The nanobody in this example covers a mixed surface of the bacterial protein XisI, where an acidic strand and loop lie beside a patch of methionine and phenylalanine side chains. All structures and effects on binding described here are computed, not measured.

Target: MDRIVHYQNLIKHFFESYTSIWMAPPQPPYDIMLAFDDHHRQYMMRELGWTESRRIHRTILHVVLKNDKIWIEEDMTEDGIATYFLEQGVPRNDIVLGFQHPSMRPFTEFAVE

Starting binder: QVQLQESGGGLVQAGGSLRLSCAASGSISSSQLMGWYRQAPGKEREFVAAITIKGDAGYADSVKGRFTISRDNAKNTVYLQMNSLKPEDTAVYYCAVQGIVSQAGDYWGQGTQVTVSS

Predicted structure:
């Protein structure tokens, strides 16, 4: 299996599995929306809705495949999608914590880029 | 959960110095870092500096050579020494913890105002 296709499948599997957990009772008061774009290698999970007075529109997960690596641009999950990738055998050097400033990435255990 | 409390902001003339403090209640793991972000009115928050528990530090280019981040592990406190301050450094400064997850801004503290007059 092509490594990029393999990574795409891992990403989508996690997003779908995590959505099922999130939507389990007691359900959150807001919608969870998945957006998968295999052509542009972008994967997003968004929380959408309203409290009584505030708009909820935020990214829970944002993963990008670029330069044959998995870039995590946003991750608001409890345990981290990077933990899942490691458990699935993805090398640390193929994972970038994109939400961290580049000057700090050498100190993170994951790839710089 | 880690709780963060910032202090040390204030008004200072250009060329002056300030020292910010951020005390954390809770443990910071070796894979986590503490740092500072800042936000000026009408602008997005931007990275200033961060430091690991081992003392490895990183800085935004705009503050390199002027700001120094340090930590006191015994007090679980991170400091930002800001020297040669410029009006462009005027912002609310927020302490944050980052690790394997990015976490939204709801766990950044209330911030401390730094105002640099010309």
């Amino acid at each position: 299996m092509d490594r990029i296709v393999h990574y795409q499948n891992l990403i989508k599997h996690f997003f779908e599995s995590y959505t099922s957990i999130w939507m389990a009772p007691p359900q959150p008061p807001y919608d969870i929306m998945l957006a998968f774009d295999d052509h542009h290698r972008q994967y997003m999970m968004r929380e959408l809705g309203w409290t009584e007075s505030r708009r909820i529109h935020r990214t829970i997960l944002h993963v990008v495949l670029k330069n044959d690596k998995i870039w995590i641009e946003e991750d608001m999950t409890e345990d981290g999608i990077a933990t899942y990738f490691l458990e699935q055998g993805v090398p640390r050097n193929d994972i970038v914590l994109g939400f961290q400033h580049p000057s700090m990435r050498p100190f993170t255990e994951f790839a710089v880029e | 959960q880690v709780q963060l409390q910032e202090s040390g902001g204030g008004l200072v003339q250009a060329g002056g110095s300030l020292r910010l403090s951020c005390a954390a209640s809770g443990s910071i793991s070796s894979s986590q870092l503490m740092g500072w972000y800042r936000q000026a009115p009408g602008k997005e928050r931007e990275f200033v500096a961060a430091i690991t528990i081992k003392g490895d530090a990183g800085y935004a280019d705009s503050v390199k050579g002027r700001f120094t981040i340090s930590r006191d592990n015994a007090k679980n406190t991170v400091y930002l020494q800001m020297n040669s301050l410029k009006p462009e450094d005027t912002a609310v400064y927020y302490c944050a913890v980052q690790g394997i997850v990015s976490q939204a801004g709801d766990y950044w503290g209330q911030g401390t105002q730094v105002t640099v007059s010309s």

Residues are numbered sequentially along each chain, not by antibody convention. Every substitution is made in the binder, and the parent sequence is the best design so far.

The first variant combines Ile51Gly and Ala57Pro in CDR2. Both original residues graze target Met104, and Ala57 also target Phe107. Predicted affinity decreases sharply, and no reliable pose emerges. Glycine loosens a backbone and proline restricts it, so either could distort the loop.

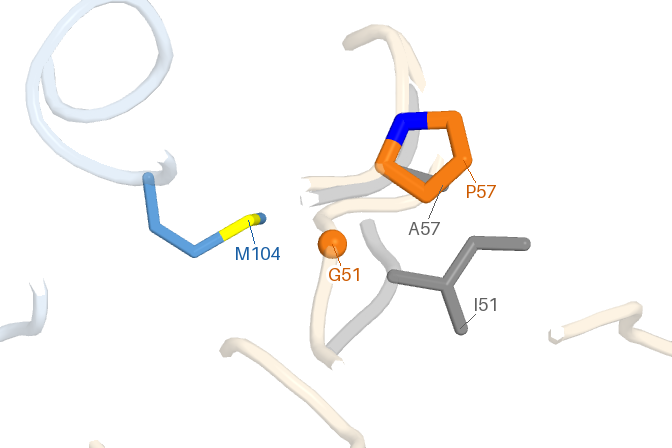
Ile51Gly and Ala57Pro overlaid on the parent pose near target Met104, with old side chains gray, new ones orange and target residues blue. Throughout, dashed lines are the polar contacts of just the one model drawn; a bond that most other predictions lack is treated as absent in the text.

Gly58Arg changes a CDR2 residue lightly touching target Ser103 and Met104, while Val101Pro changes a CDR3 residue resting against target Asp75. The variant scores far below the parent sequence. It cannot be placed with confidence, leaving the cause unresolved.

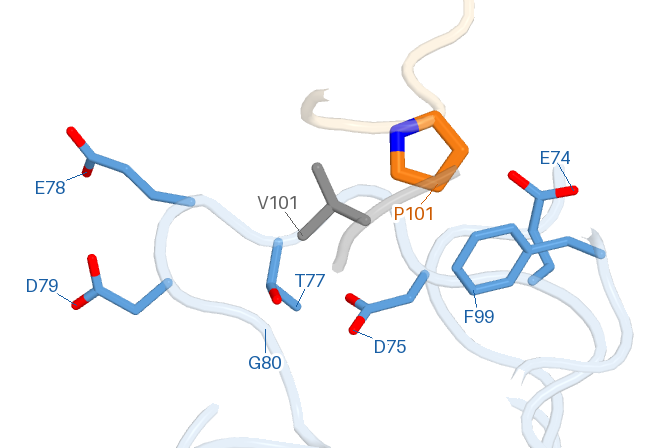
Val101Pro overlaid on the parent pose near target Asp75 and Phe99.

Leu33Val shortens a CDR1 side chain lying against target Met104. Predicted affinity is essentially unchanged, and Leu33 stays. Valine keeps the contact, suggesting that the extra reach of leucine matters little.

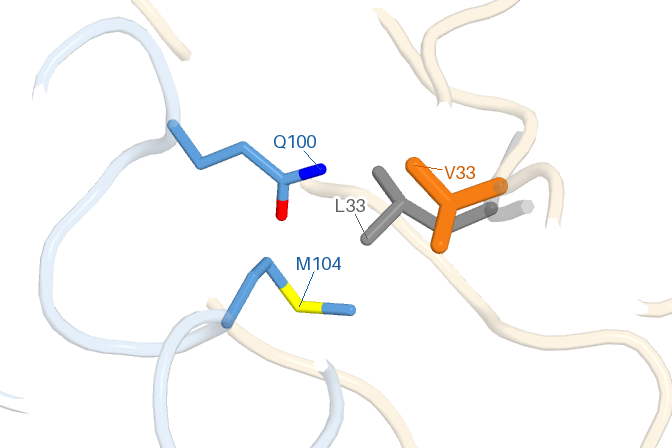
Leu33Val beside target Gln100 and Met104.

In CDR3, Gly99Arg is paired with Val101Pro. The glycine backbone hydrogen-bonds to target Gln100, and the valine contacts target Asp75. The pair is predicted to stabilize the complex greatly and enters the parent sequence. Arg99 bonds to the backbone of target Glu78, and Pro101 sits loosely near target Ala82 and Leu97. Binder Ile100 shifts from target Phe110 to Thr108, binder Ser102 loses bonds to target Glu74 and Asp75, and binder Tyr59 gains a backbone bond to target Ser103. A positive charge plausibly suits the acidic loop, although neither substitution is isolated. Proline at 101 is evidently tolerable, which casts suspicion on Gly58Arg in the earlier pairing.

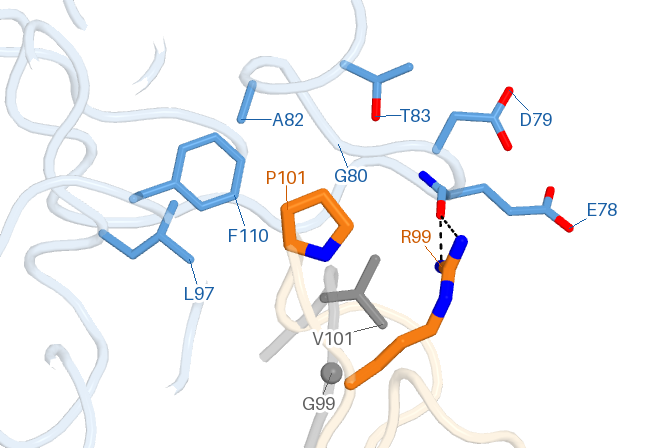
Gly99Arg and Val101Pro near target Glu78, Ala82 and Phe110, with the old binder overlaid on the new pose.

Ile51Thr and Asp56Thr alter CDR2, where the isoleucine skims target Met104 and the aspartate lies against target Phe107. Together they are predicted to impair binding severely. Both contacts persist, and although binder Ser102 loses its packing against target Asp75, the contacts do not explain so large a drop.

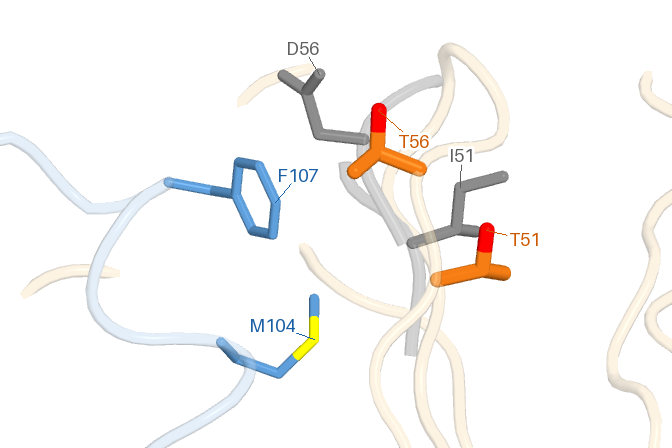
Ile51Thr and Asp56Thr beside target Met104 and Phe107.

Gln32Asn affects a CDR1 residue with no persistent target contact. It accompanies Ser102Thr, where the serine touches target Asp75 and bonds to the backbone of target Thr77. Predicted affinity increases, and both are carried forward. Asn32 remains uninvolved, while Thr102 bonds to the backbones of both Asp75 and Thr77. Branching may steady the hydroxyl, though a contribution from Asn32 cannot be excluded.

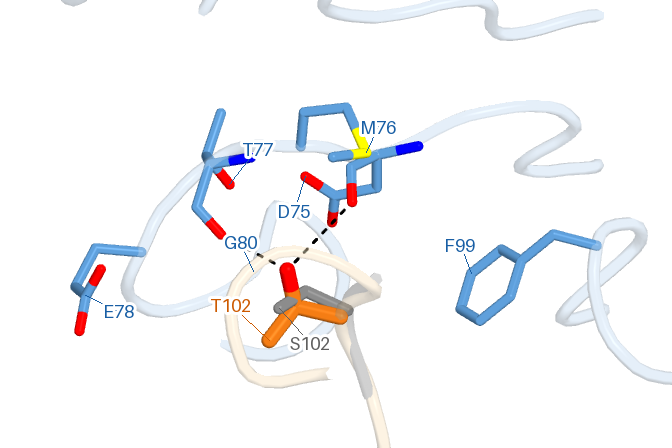
Ser102Thr beside target Asp75 and Thr77.

Ala57Thr and Tyr59Val introduce branched side chains into CDR2. The alanine brushes target Met104 and Phe107, and the tyrosine backbone bonds to target Ser103. This variant scores well below the parent sequence. Thr57 keeps its light contacts, but Val59 loses the bond, a loss that a new bond from binder Gln98 to target Gln100 apparently fails to offset.

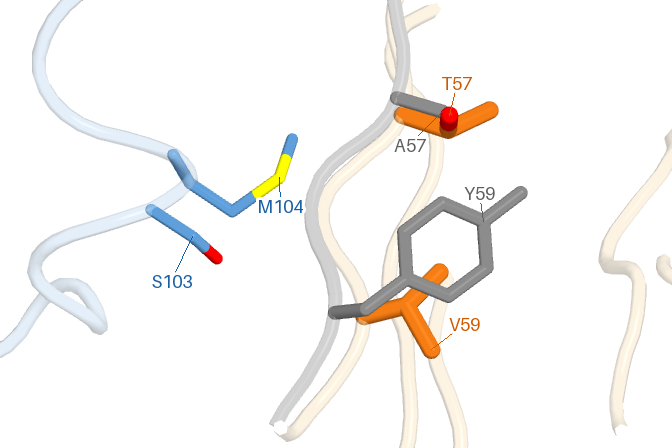
Ala57Thr and Tyr59Val near target Ser103 and Met104.

Tyr59Phe removes the hydroxyl from the residue bonded to target Ser103, and Ile100Val trims the side chain touching target Thr108. A large destabilization of the complex is predicted. Phe59 retains the backbone bond, but Val100 has no lasting contact, and binder Pro101 leaves target Ala82, Leu97 and Phe110. Lost nonpolar packing is a likely cause, despite new contacts elsewhere in CDR3.

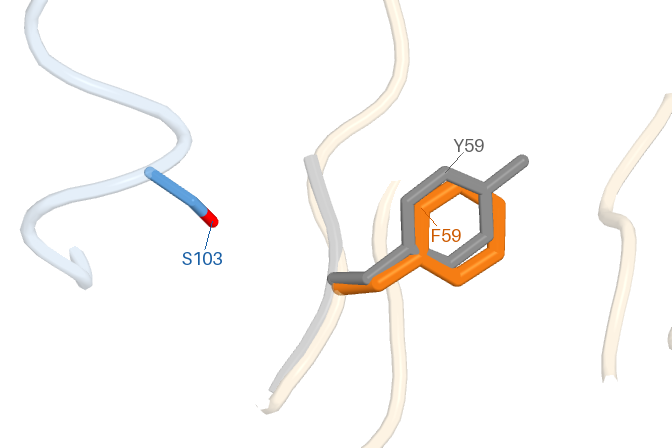
Tyr59Phe beside target Ser103.

Pro101Ile, made alone, replaces the ring that nestles against target Ala82, Leu97 and Phe110. It is predicted to improve binding greatly and joins the parent sequence. Ile101 contacts Ala82 and Phe110, and the backbones of binder Arg99 and Ile100 gain bonds to target Gln100, although binder Gln103 releases target Met76. Removing the ring probably lets the backbone settle while preserving a hydrophobic contact.

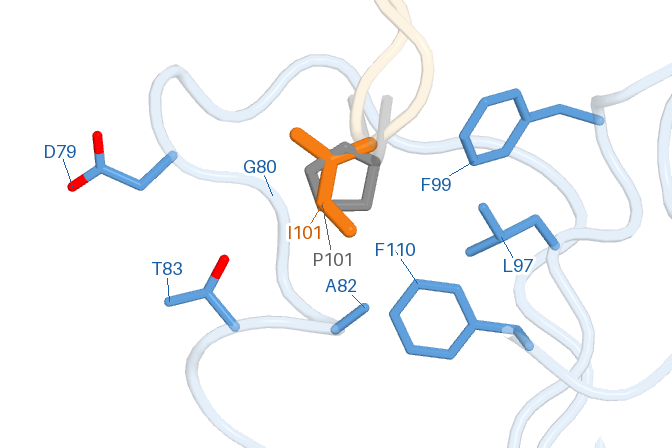
Pro101Ile among target Ala82, Leu97 and Phe110.

Ala50Met and Thr52Tyr enlarge CDR2 residues. The alanine rests against target Met104, and the threonine grazes target Met104 and Phe107. Predicted affinity decreases steeply. Met50 still contacts Met104, while Tyr52 only brushes it and misses Phe107. The added bulk finds no new partner and may crowd the interface.

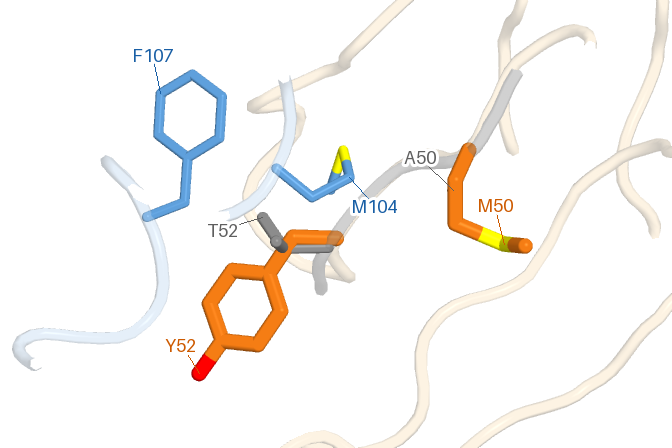
Ala50Met and Thr52Tyr near target Met104 and Phe107.

Ala57Tyr, at the edge of target Met104 and Phe107, is combined with Gln103Phe in CDR3. The glutamine lies against target Glu74 and Phe99 and bonds to the backbone of target Asp75, both through its own backbone and through its side chain. The result scores far below the parent sequence. Tyr57 makes only glancing contacts. Phe103 keeps the backbone pairing and Phe99 contact, but loses Glu74 and the side-chain bond, which suggests a role for the amide.

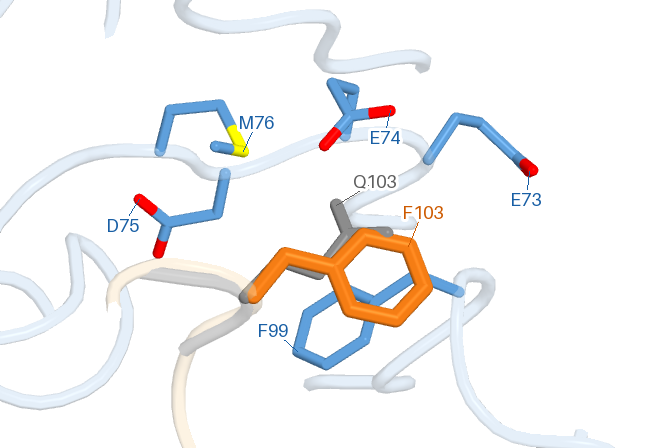
Gln103Phe near target Glu74, Asp75 and Phe99.

Leu33Met and Gly58Asn change residues that now lightly touch target Met104, with the leucine also near target Gln100 and the glycine near target Ser103. The combination is predicted to destabilize the complex strongly. Both new side chains press against Met104, but binder Tyr59 loses its bond to Ser103. A side chain at 58 may displace the neighboring backbone.

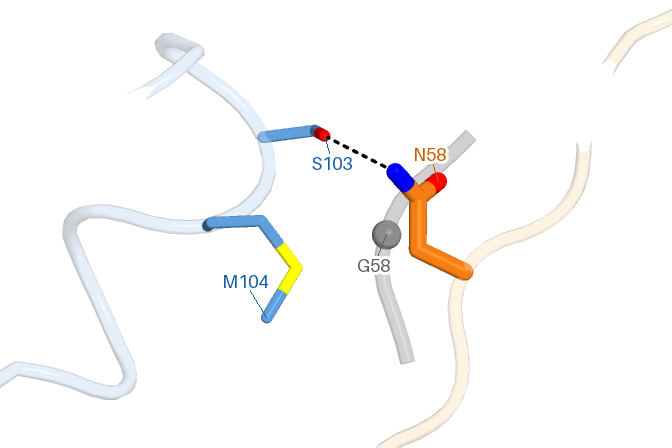
Gly58Asn beside target Ser103 and Met104.

Gly58Thr revisits the glycine beside target Ser103 and Met104, while Gln103Asn shortens the amide that reaches target Asp75. Predicted binding is heavily impaired. Asn103 keeps its backbone pairing but otherwise bonds to target Glu74, and binder Tyr107 gains a bond to target Glu78. Thr58 makes no stable contact, binder Phe47 and Ala50 both leave Met104, and Phe47 also leaves target His101. This again suggests little room at 58.

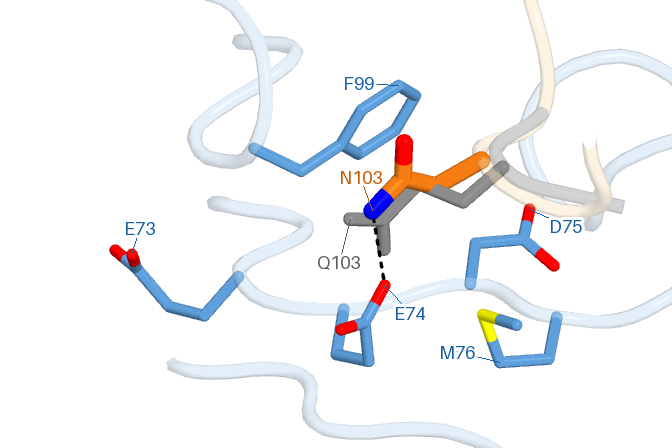
Gln103Asn near target Glu74 and Asp75.

Ile101Val shortens the side chain against target Ala82 and Phe110. The variant scores about level with the parent sequence, which keeps isoleucine. Valine holds only Phe110, so the Ala82 contact appears dispensable. The earlier gain at this position probably owes more to removing proline than to the length of isoleucine.

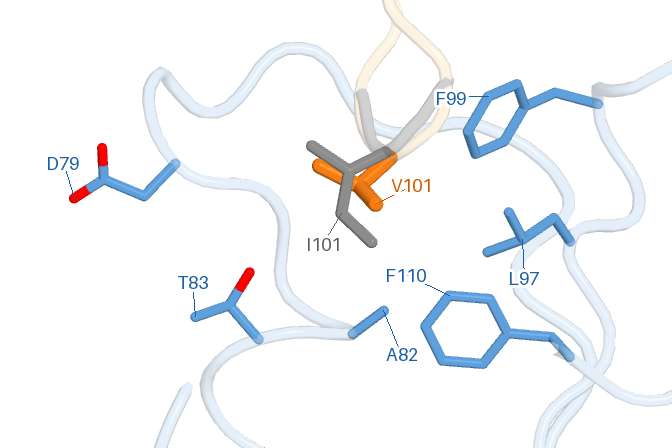
Ile101Val near target Ala82 and Phe110.

Thr102Tyr and Gln103Val replace the residues bonded to the target backbone at Asp75 and Thr77. A large decrease in affinity is predicted. Tyr102 spreads over target Asp75 and Glu78 to Gly80, bonding to the Glu78 backbone, while Val103 keeps the backbone pairing but offers no side-chain bond. Binder Arg99 loses both its hydrogen bond and its salt bridge to Glu78, and binder Ile101 leaves target Ala82. Tyrosine may be displacing the arginine.

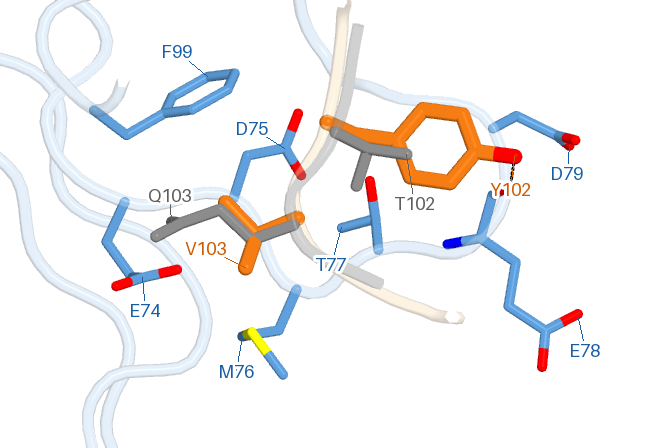
Thr102Tyr and Gln103Val along target Glu74 to Asp79.

Thr102Tyr is next paired with Gln103Arg, changing the same partners of target Asp75 and Thr77. This variant scores below the parent sequence, though less severely. Tyr102 makes the same contacts, and binder Arg99 and Ile101 suffer the same losses. Arg103 adds a bond to the backbone of target Phe99, which may explain why it fares better than valine.

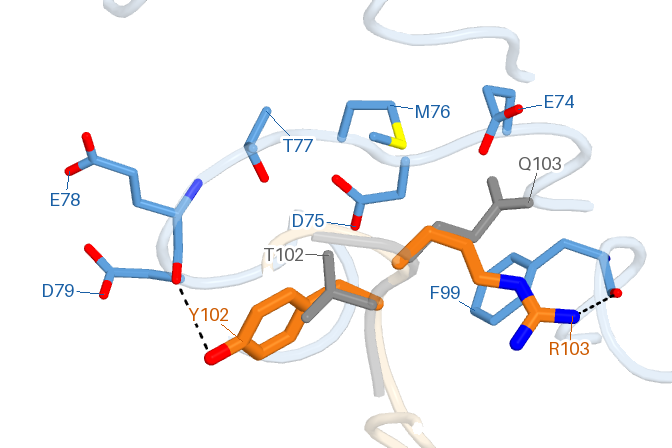
Thr102Tyr and Gln103Arg near target Asp75, Glu78 and Phe99.

Thr102Arg alone exchanges the hydroxyl bonded to target Asp75 and Thr77 for a long, charged side chain. It is predicted to impair binding. Arg102 gives up those bonds, contacts target Glu78 and Gly80, and bonds to the Glu78 backbone, while binder Arg99 again loses Glu78. Large residues at 102 thus seem to compete with Arg99, even when their charge suits the surface.

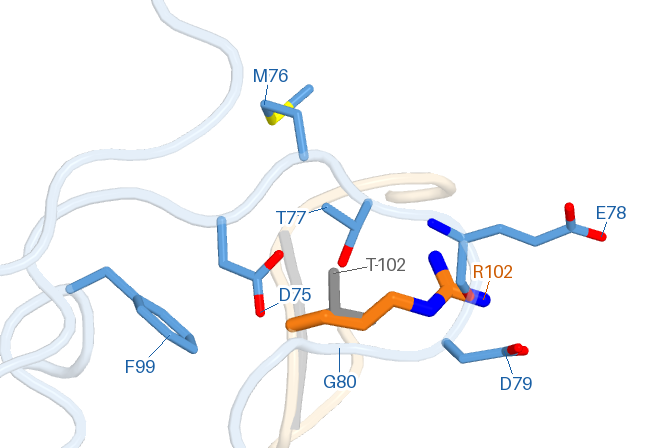
Thr102Arg beside target Glu78 and Gly80.

The best design carries Gln32Asn, Gly99Arg, Val101Ile and Ser102Thr. It scores far above the starting binder, with a confidently predicted interface.

Final binder: QVQLQESGGGLVQAGGSLRLSCAASGSISSSNLMGWYRQAPGKEREFVAAITIKGDAGYADSVKGRFTISRDNAKNTVYLQMNSLKPEDTAVYYCAVQRIITQAGDYWGQGTQVTVSS

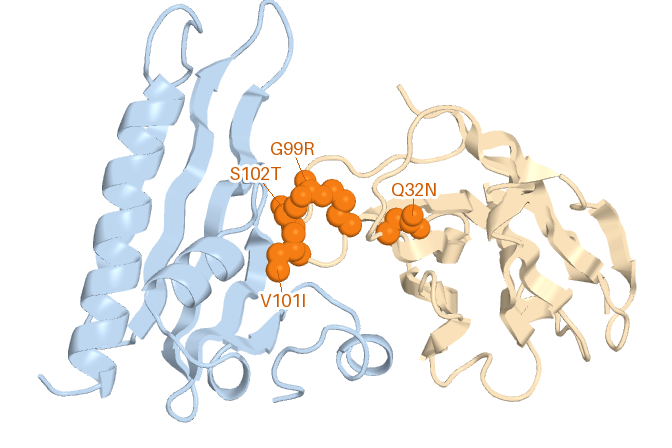
The final complex, with the target pale blue, the binder pale orange and side chains that differ from the start as orange spheres.

The predictions favor a binder whose CDR3 satisfies the backbone of the target's acidic strand and loop while covering the nonpolar surface beside it. In the binder, this means arginine at 99 for target Glu78, isoleucine at 100 for target Thr108, and isoleucine or valine at 101 for target Phe110. It also means a small hydroxyl-bearing residue at 102 and glutamine at 103, bonding to the target backbone at Asp75 and Thr77. On the other side, binder Phe47 and Ala50 cover target Met104, binder Asp56 meets target Phe107, and the backbone of binder Tyr59 holds target Ser103.

The predictions disfavor proline at 101 relative to isoleucine, and large side chains at 102. They also argue against replacing Gly58 or adding bulk to CDR2, although that evidence comes entirely from paired substitutions.